Designing a minibinder against a Vagococcus thioredoxin-like protein

The target is a thioredoxin-like fold domain-containing protein from Vagococcus.

Target sequence, which may be one domain of the protein: MEIIEVSKISDKIGIQLGDENAPVVVMEYVNLRCPYCLQWFEDSRETYHELIENGTVRKVLKLFDKEKFGLHYGNVLHRYVPKHASYEEVDAVLDKIYHSQTRWGEMNREMGSASVAEYAEKILHLTEDADEEMSQAIIDETISAGVQFVPTMVVGDHVFDQKISQEEFRQLIEEEKQKQLSS

Starting minibinder sequence: SDKLEEIIEYVESQDLDEDKKKSIMLTAAAVKYYGDKEKAIEAVEEAGLDVKSLKGLANELKDSKKLLNKAKSIFKNAKSPEEFQEKILDLYTY

Predicted starting complex, target first:
């Protein structure tokens, strides 16, 4: 069982999506090559769109560079996600990357990481926006807090993965909202 | 005794998914003979494994020095085929 120390997880490390004053922060560790991260992106997209747009949620997206077979090519694509853009801009980029995952993910077996970067630039029409300091801070945070797996989501003191239902996810957000508004 | 042969024999006897078995055995061959393509291919063919899969894995290891060093360290330091299997499978988790 993974024991995660939520007190060691910072809402200042990662891509900031939504109103900085939103009452609820959702933190999310993902690697863009992980098929379960794709599953979570698809399952949660409507929930996030609604709750970010109405000011309830600020999402902190933590692109977790992992040195694992298969996943290390996701580290290449992390460099192509805008680090200082609106939710709408970031969501559009994630849509392109995640929904071509099997294409650029399969390339790494025969052509290598240079082919993955070329795919991002020439096929997906993305611009590199690497932030080596943010990437390293995320890795250091995962070591300190004990985050081992992707996807890992955090709302208040609750840690969960992609298997949570959207109804349960919304319930966790509402509970956290009530805590924040009554403090 | 040859550590690679011990790992292959152990893994082949396991009640694991065939794709997992292939990943473990290919990784062992790729790191033992890293930089010696001919020996790596020979080992993979002797084990009845797919050479195209070996070439893909070798490219992954070439693209990530950190992953290569982790896999090499596991091969060098594992005290048993069981430990090797466990730690290599961890490198295939998300």
């Amino acid at each position: 069982m993974e024991i995660i120390e939520v007190s060691k997880i910072s809402d200042k490390i990662g891509i900031q999506l939504g109103d900085e004053n939103a009452p609820v922060v959702v933190m999310e560790y993902v690697n863009l090559r992980c098929p379960y991260c794709l599953q979570w992106f698809e399952d949660s997209r409507e929930t996030y769109h609604e709750l970010i747009e109405n000011g309830t949620v600020r999402k902190v997206l933590k692109l977790f560079d992992k040195e694992k077979f298969g996943l290390h090519y996701g580290n290449v694509l992390h460099r192509y996600v805008p680090k200082h853009a609106s939710y709408e801009e970031v969501d559009a980029v994630l849509d392109k990357i995640y929904h071509s995952q099997t294409r650029w993910g399969e390339m790494n077996r025969e052509m290598g990481s240079a082919s993955v970067a070329e795919y991002a630039e020439k096929i997906l029409h993305l611009t590199e926006d690497a932030d080596e300091e943010m990437s390293q801070a995320i890795i250091d945070e995962t070591i300190s807090a004990g985050v081992q797996f992707v996807p890992t989501m955090v709302v208040g003191d609750h840690v969960f993965d992609q298997k949570i239902s959207q109804e349960e996810f919304r319930q966790l957000i509402e509970e956290e909202k009530q805590k924040q508004l009554s403090s | 005794s040859d550590k690679l042969e011990e790992i292959i024999e152990y893994v082949e006897s396991q009640d694991l998914d065939e794709d997992k078995k292939k990943s473990i055995m290919l990784t062992a061959a790729a790191v033992k003979y890293y930089g010696d393509k001919e020996k790596a291919i020979e080992a993979v063919e002797e084990a009845g494994l797919d050479v195209k899969s070996l070439k893909g894995l070798a490219n992954e290891l070439k693209d990530s020095k950190k992953l290569l060093n982790k896999a090499k360290s596991i091969f060098k330091n594992a005290k048993s085929p069981e430990e090797f299997q466990e730690k290599i499978l961890d490198l295939y988790t998300y």

All structures and effects on binding described here are computed predictions, and none has been tested by experiment.

The first variant makes two swaps in the binder, E to H at position 60 and Y to L at position 94, and computed binding goes down sharply. In the starting design, the binder's E60, in helix 4, lies against target F69 and Y73 and hydrogen bonds to the backbone of G70. The binder's terminal Y94 rests on target C34, P35, Y36 and L71, while its backbone bonds to target K66 and V150. The variant cannot be placed reliably, so its contacts are unknown, though leucine may cover that patch less well than a ring.

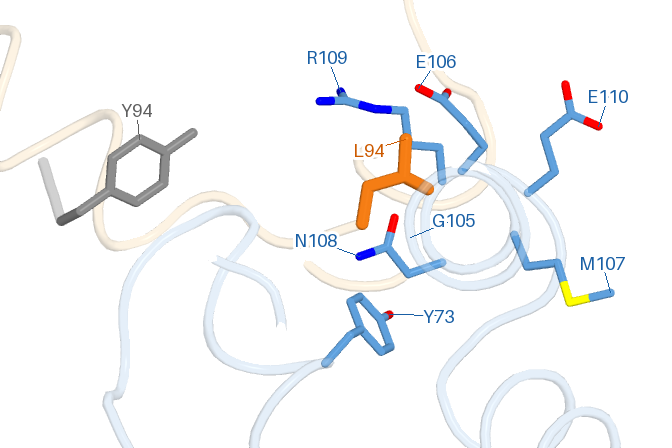
Y to L at position 94, overlaid on the earlier pose, with the old side chain gray, the new one orange, and target Y73 and G105 through E110 blue. In every panel, a dashed line is a polar contact in that particular model; the discussion ignores those that don't recur across predictions.

Again from the starting design, K to E at position 70 and L to Y at position 91 are predicted to weaken binding greatly. The binder's K70, in helix 5, only grazes target E67, whereas its L91, in helix 6, presses against target F69 and shares a backbone hydrogen bond with it. No dependable complex emerges. Repulsion from E67 and crowding at F69 are both plausible causes.

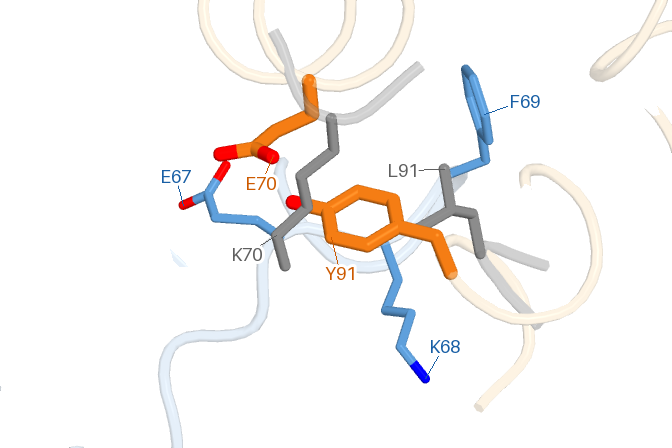
L to Y at position 91 and K to E at position 70, overlaid on the earlier pose with target E67, K68 and F69.

With D to N at position 63 and L to M at position 67, the modelled interface deteriorates badly. The binder's D63, in helix 4, touches target Y73, G112 and S113, hydrogen bonding to Y73 and the S113 backbone. Its L67, in helix 5, sits against target K68 and F69. The swaps look mild, removing a charge and a branch, yet together they leave the binder's placement uncertain.

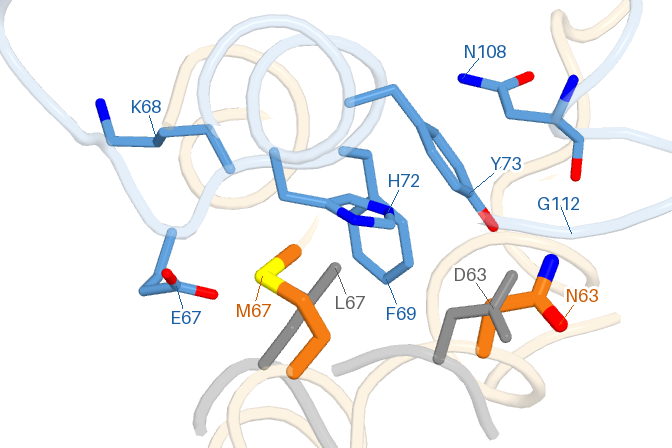
D to N at position 63 and L to M at position 67, overlaid on the earlier pose with target residues including K68, F69, Y73 and G112.

Swapping L to Y at position 61 and Y to W at position 92 makes the modelled interaction much weaker. Both original residues contact target F69, one from binder helix 4 and the other from helix 6. Enlarging both may leave too little room for that ring, although there is no trustworthy arrangement to confirm it.

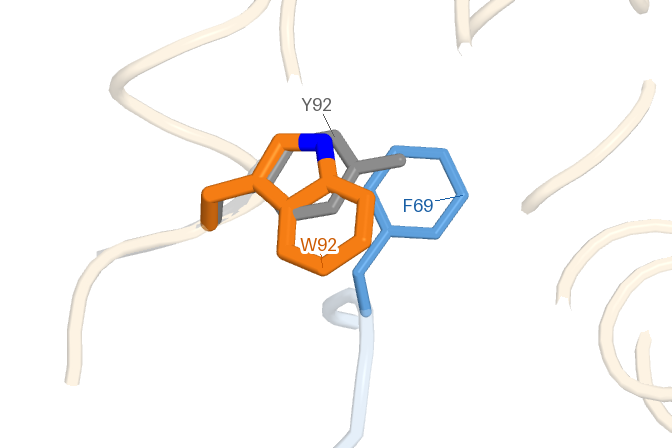
Y to W at position 92, with target F69.

The next variant has Y to A at position 92 and Y to A at position 94, which is predicted to diminish binding severely. Alanine removes the rings that met target F69 and the patch around target P35 and Y36, and the binder finds no clear seat. Lost hydrophobic surface is a likely reason, but the share of each tyrosine is unknown.

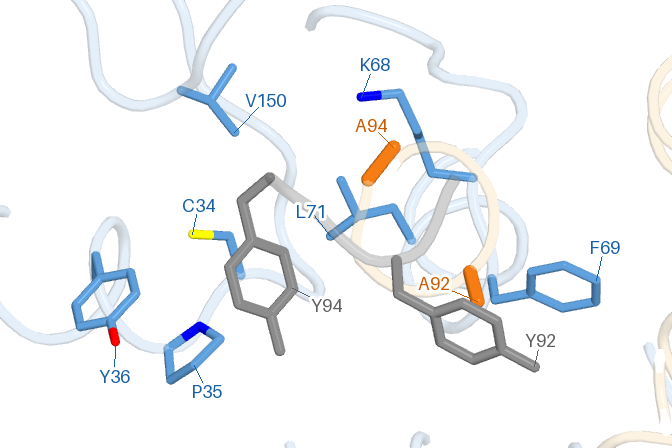
Y to A at positions 92 and 94, overlaid on the earlier pose with target C34, P35, Y36, K68, F69, L71 and V150.

Combining E to Y at position 60 with L to Y at position 91 sends computed binding far down. The binder's Y60 lies against target F69, H72, Y73 and M107, and bonds to the backbone of L71 and H72 instead of G70. Its Y91 touches target K68 and F69 but lacks the backbone hydrogen bond to F69.

Other contacts shift too. Binder L57 moves from target F69 to M107, binder D63 stops resting on target Y73, and binder L67 and I88 pick up target E67 and F69, respectively. The bulky rings may distort the fit around F69, and the new contacts evidently do not compensate. The starting design remains the best design so far.

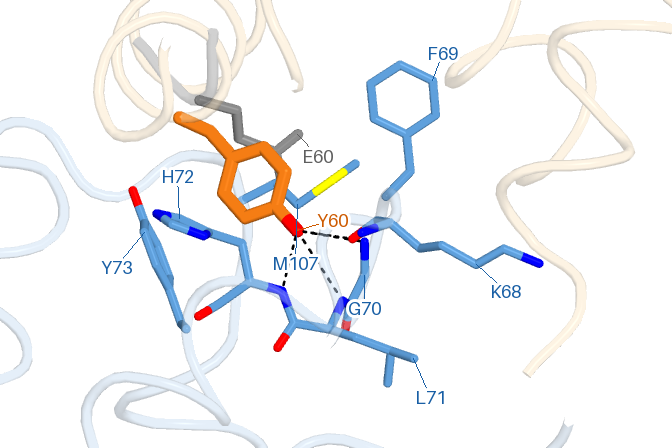
E to Y at position 60, with target K68 through Y73 and M107.

After L to F at position 57 and S to K at position 64, the modelled interface deteriorates steeply. The binder's L57, in helix 4, is another neighbour of target F69. Its S64, in the following loop, hydrogen bonds to target E67 and touches H72. Lysine might seem a good partner for E67, but both replacements are larger and may not fit. The variant has no reliable docking position.

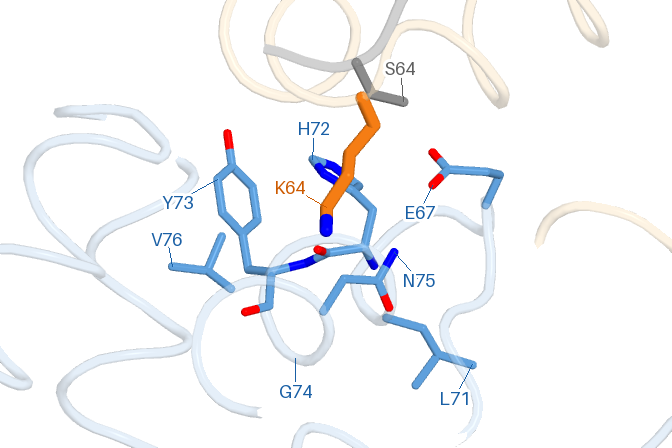
S to K at position 64, overlaid on the earlier pose with target E67 and L71 through V76.

With K to R at position 52 and D to E at position 63, the modelled interaction gets stronger. In helix 4, the binder's K52 formed a salt bridge with target E110, while R52 holds no lasting contact. The binder's E63 keeps the contact with target G112 and the bond to the S113 backbone, and now hydrogen bonds to the side chain of S113 instead of Y73. Binder S64 loses its contact with target H72. The extra carbon of glutamate may place the carboxylate better at S113, though this variant does not separate the swaps. Both are carried forward in the best design so far.

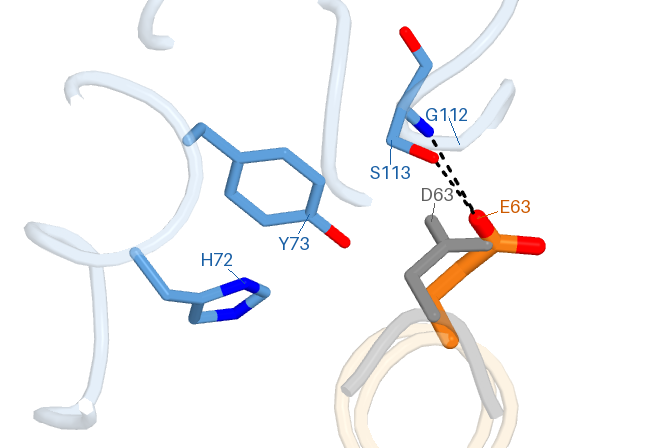
D to E at position 63, with target H72, Y73, G112 and S113.

On that design, E to N at position 63 and L to M at position 67 are predicted to weaken binding greatly. No convincing complex forms in the model, just as when this pair of residues appeared earlier. Short, neutral asparagine may serve target S113 poorly, or flexible methionine may sit less well on target K68 and F69. Repeating the pair cannot distinguish these explanations.

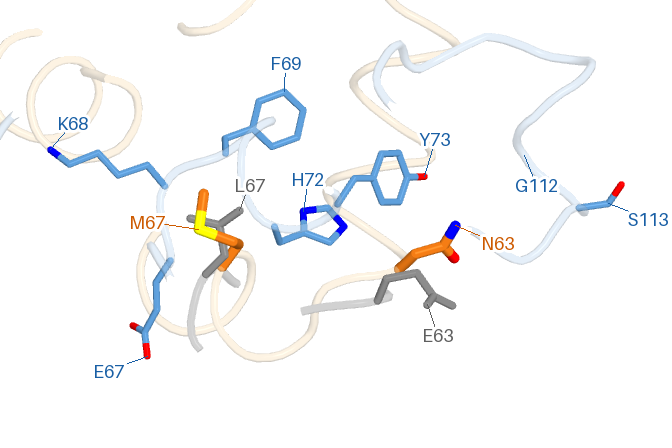
L to M at position 67 and E to N at position 63, with target E67, K68, F69, H72, Y73, G112 and S113.

Next come L to M at position 57 and L to Y at position 91, and computed binding goes down a long way. Both binder leucines flanked target F69, and the variant's position is unresolved. Tyrosine at 91 has now fared poorly with three different partners, which suggests, without proving, that it is too large for this site.

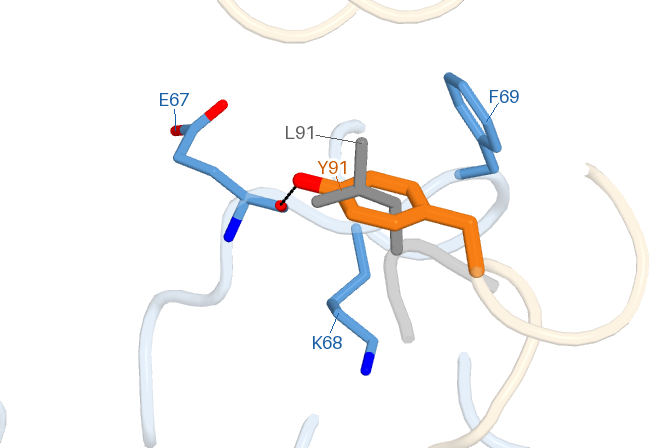
L to Y at position 91, with target E67, K68 and F69.

Pairing E to W at position 60 with Y to I at position 94 is predicted to diminish binding drastically. In the best design so far, binder E60 touches target F69, H72 and Y73, hydrogen bonds to H72 and the G70 backbone, and forms a salt bridge with R109. Tryptophan cannot supply that charge, and isoleucine offers no ring to target P35 and Y36. Either could matter, as the new contacts cannot be determined.

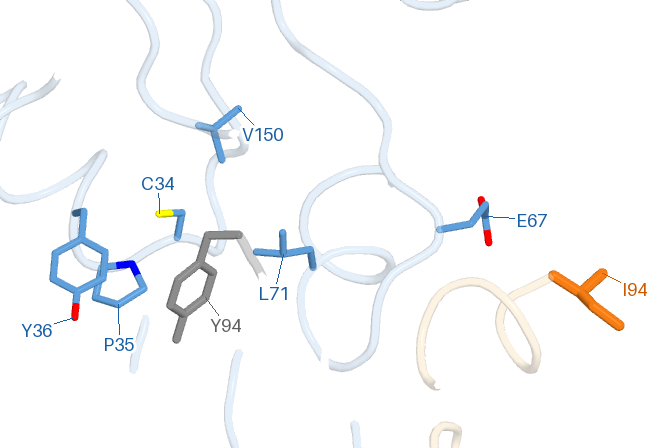
Y to I at position 94, overlaid on the earlier pose with target C34, P35, Y36, E67, L71 and V150.

After R to K at position 52 and E to I at position 60, the modelled interface improves. The binder's restored K52 touches target E110. Its I60 gives up the hydrogen bonds and salt bridge of glutamate, stays against target F69, H72 and Y73, and also reaches M107. Elsewhere, binder E63 gains a hydrogen bond to target H72, binder L67 and Y92 meet target E67 and M107, respectively, and binder T93 loses touch with target F149.

A reasonable inference is that this largely aromatic patch suits the compact, nonpolar shape of isoleucine, which avoids the cost of pulling a charge out of water. This variant becomes the best design so far.

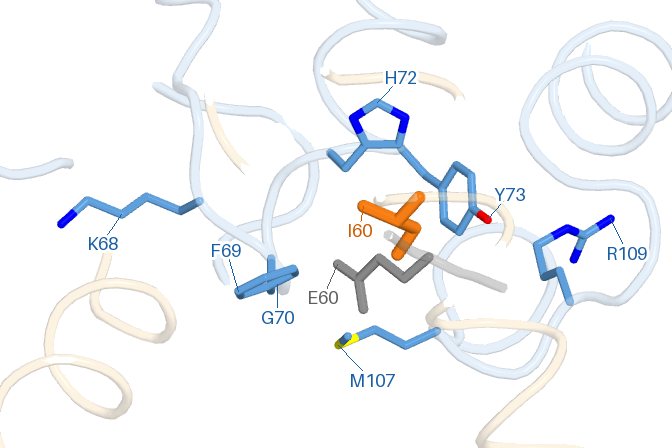
E to I at position 60, with target K68, F69, G70, H72, Y73, M107 and R109.

From there, I to L at position 60 and T to F at position 93 make the modelled interaction far weaker. The binder's T93, in the terminal loop, hydrogen bonded to target K68, which a phenylalanine side chain cannot do. Leucine matches isoleucine in size but branches farther from the backbone. Without a credible bound structure, the lost hydroxyl and the altered shape both remain candidates.

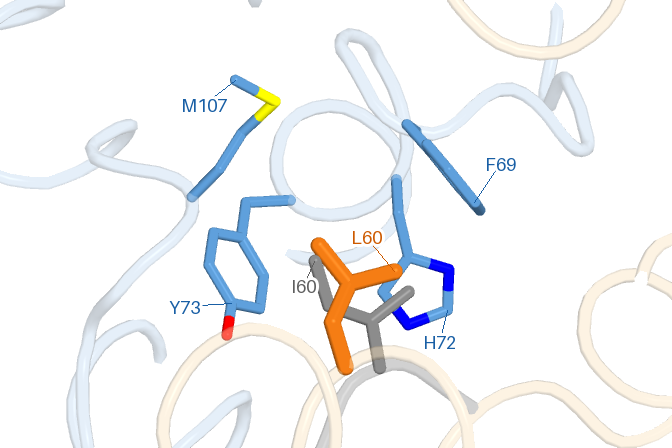
I to L at position 60, with target F69, H72, Y73 and M107.

With E to K at position 45 and E to S at position 63, computed binding goes down steeply. The binder's E45, in helix 3, had no persistent target contact, while its E63 bonded to target H72 and S113. Serine is probably too short to bridge them, although the charge reversal could act indirectly. Where the variant would sit is unclear.

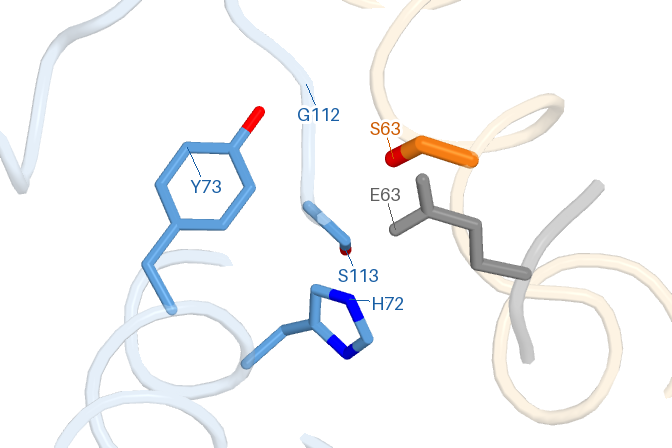
E to S at position 63, with target H72, Y73, G112 and S113.

Swapping I to H at position 60 and L to I at position 91 is predicted to weaken binding severely. Both binder positions border target F69, and the variant settles into no definite orientation. Histidine brings a polar ring to the aromatic patch, while isoleucine branches beside the backbone and might disturb the main-chain bond from position 91 to F69.

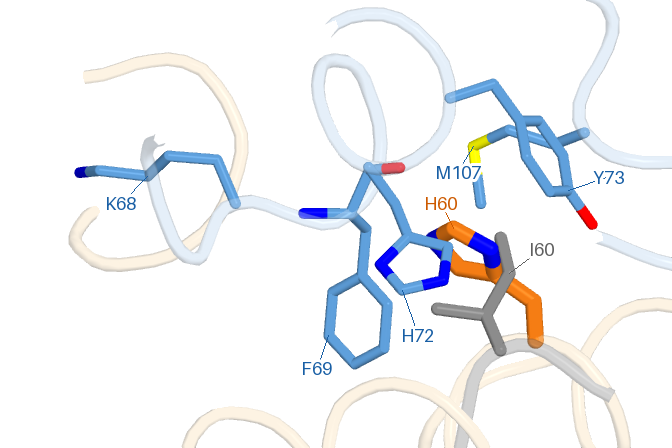
I to H at position 60, overlaid on the earlier pose with target K68, F69, H72, Y73 and M107.

When N to G at position 59 accompanies E to F at position 63, the modelled interface deteriorates greatly. The binder's N59, in helix 4, hydrogen bonded to the backbone of target R109 and E110, and its E63 to target H72 and S113. Neither replacement has a side chain able to make those bonds, and glycine may also loosen the helix. The resulting complex is too uncertain to inspect.

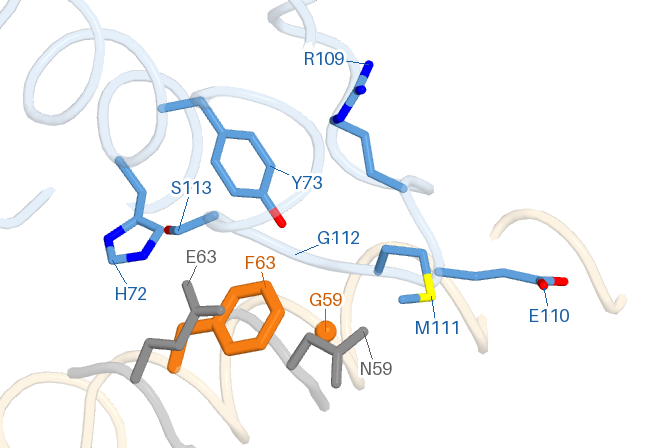
E to F at position 63 and N to G at position 59, overlaid on the earlier pose with target H72, Y73 and R109 through S113.

A variant with I to N at position 60 and S to Y at position 64 is predicted to diminish binding sharply. Asparagine offers less nonpolar surface to target F69 and M107, and tyrosine puts a large ring where a small serine bonded to target E67. Poorer packing or crowding could be responsible, but no secure placement is available to check.

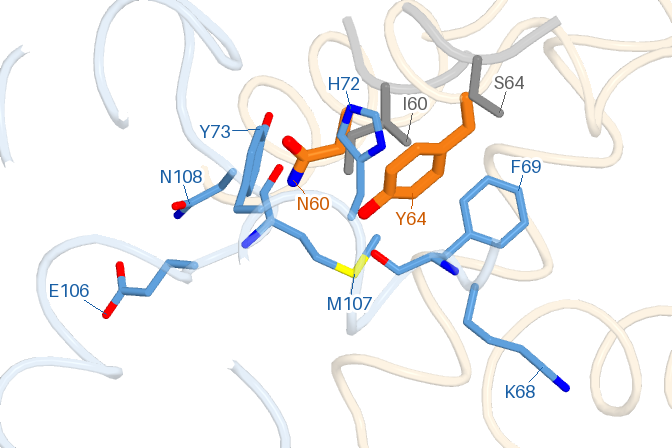
I to N at position 60 and S to Y at position 64, overlaid on the earlier pose with target residues including F69, H72, Y73 and M107.

With E to Y at position 63 and L to A at position 91, the modelled interaction gets much weaker. The swaps remove the carboxylate that engaged target H72 and S113 and most of a side chain that covered target F69. The binder has no well-defined position, and either loss might explain that.

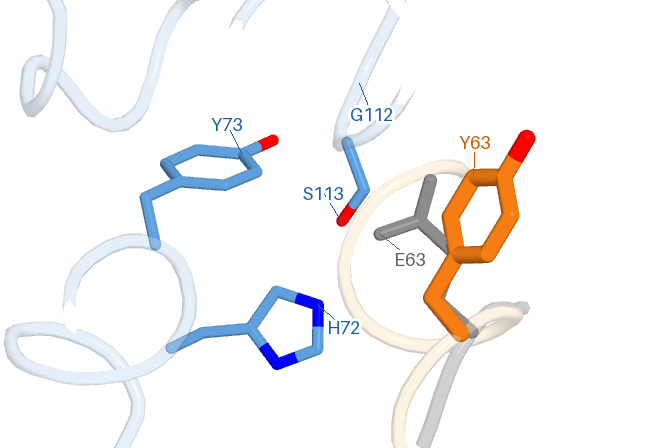
E to Y at position 63, overlaid on the earlier pose with target H72, Y73, G112 and S113.

The best design overall differs from the start by E to I at position 60 and D to E at position 63, since position 52 has returned to lysine. Together these swaps are predicted to boost binding greatly, and the interface is modelled with confidence.

Final minibinder sequence: SDKLEEIIEYVESQDLDEDKKKSIMLTAAAVKYYGDKEKAIEAVEEAGLDVKSLKGLANILKESKKLLNKAKSIFKNAKSPEEFQEKILDLYTY

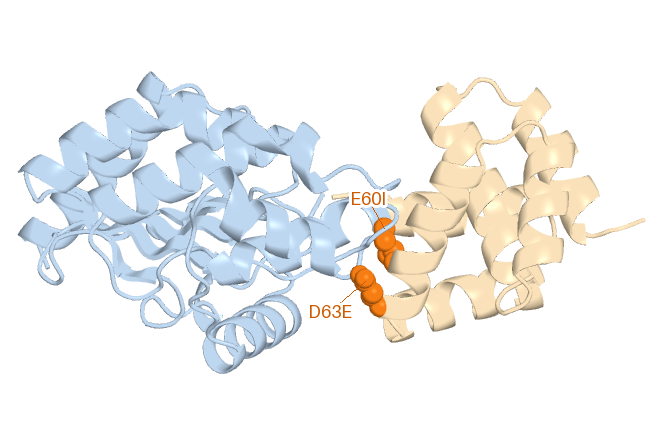
The whole final complex, with the target pale blue, the binder pale orange, and the side chains that differ from the start as orange spheres.

The predictions favor a binder that encloses target F69 closely, using T27, L57, I60, L61, L67, L91 and Y92. At position 60 they favor isoleucine, which also meets target H72, Y73 and M107. Hydrophobicity there is no guarantee, since the variants containing leucine or tryptophan fare poorly. At position 63 they favor glutamate, long enough to hydrogen bond to both target H72 and S113.

Around this centre, the favored binder keeps polar N59, S64 and T93 for the target's R109 and E110 backbone, E67 and K68, respectively. It keeps aromatic Y94 over target C34, P35, Y36 and L71, along with the backbone bonds from binder positions 90, 91 and 94. The predictions argue against enlarging or hollowing out the pocket for F69, removing the acid at 63, adding bulk at 64, or giving up the ring at 94. Because every variant changes two residues, these cautions are firmer for the tested pairs than for any single swap.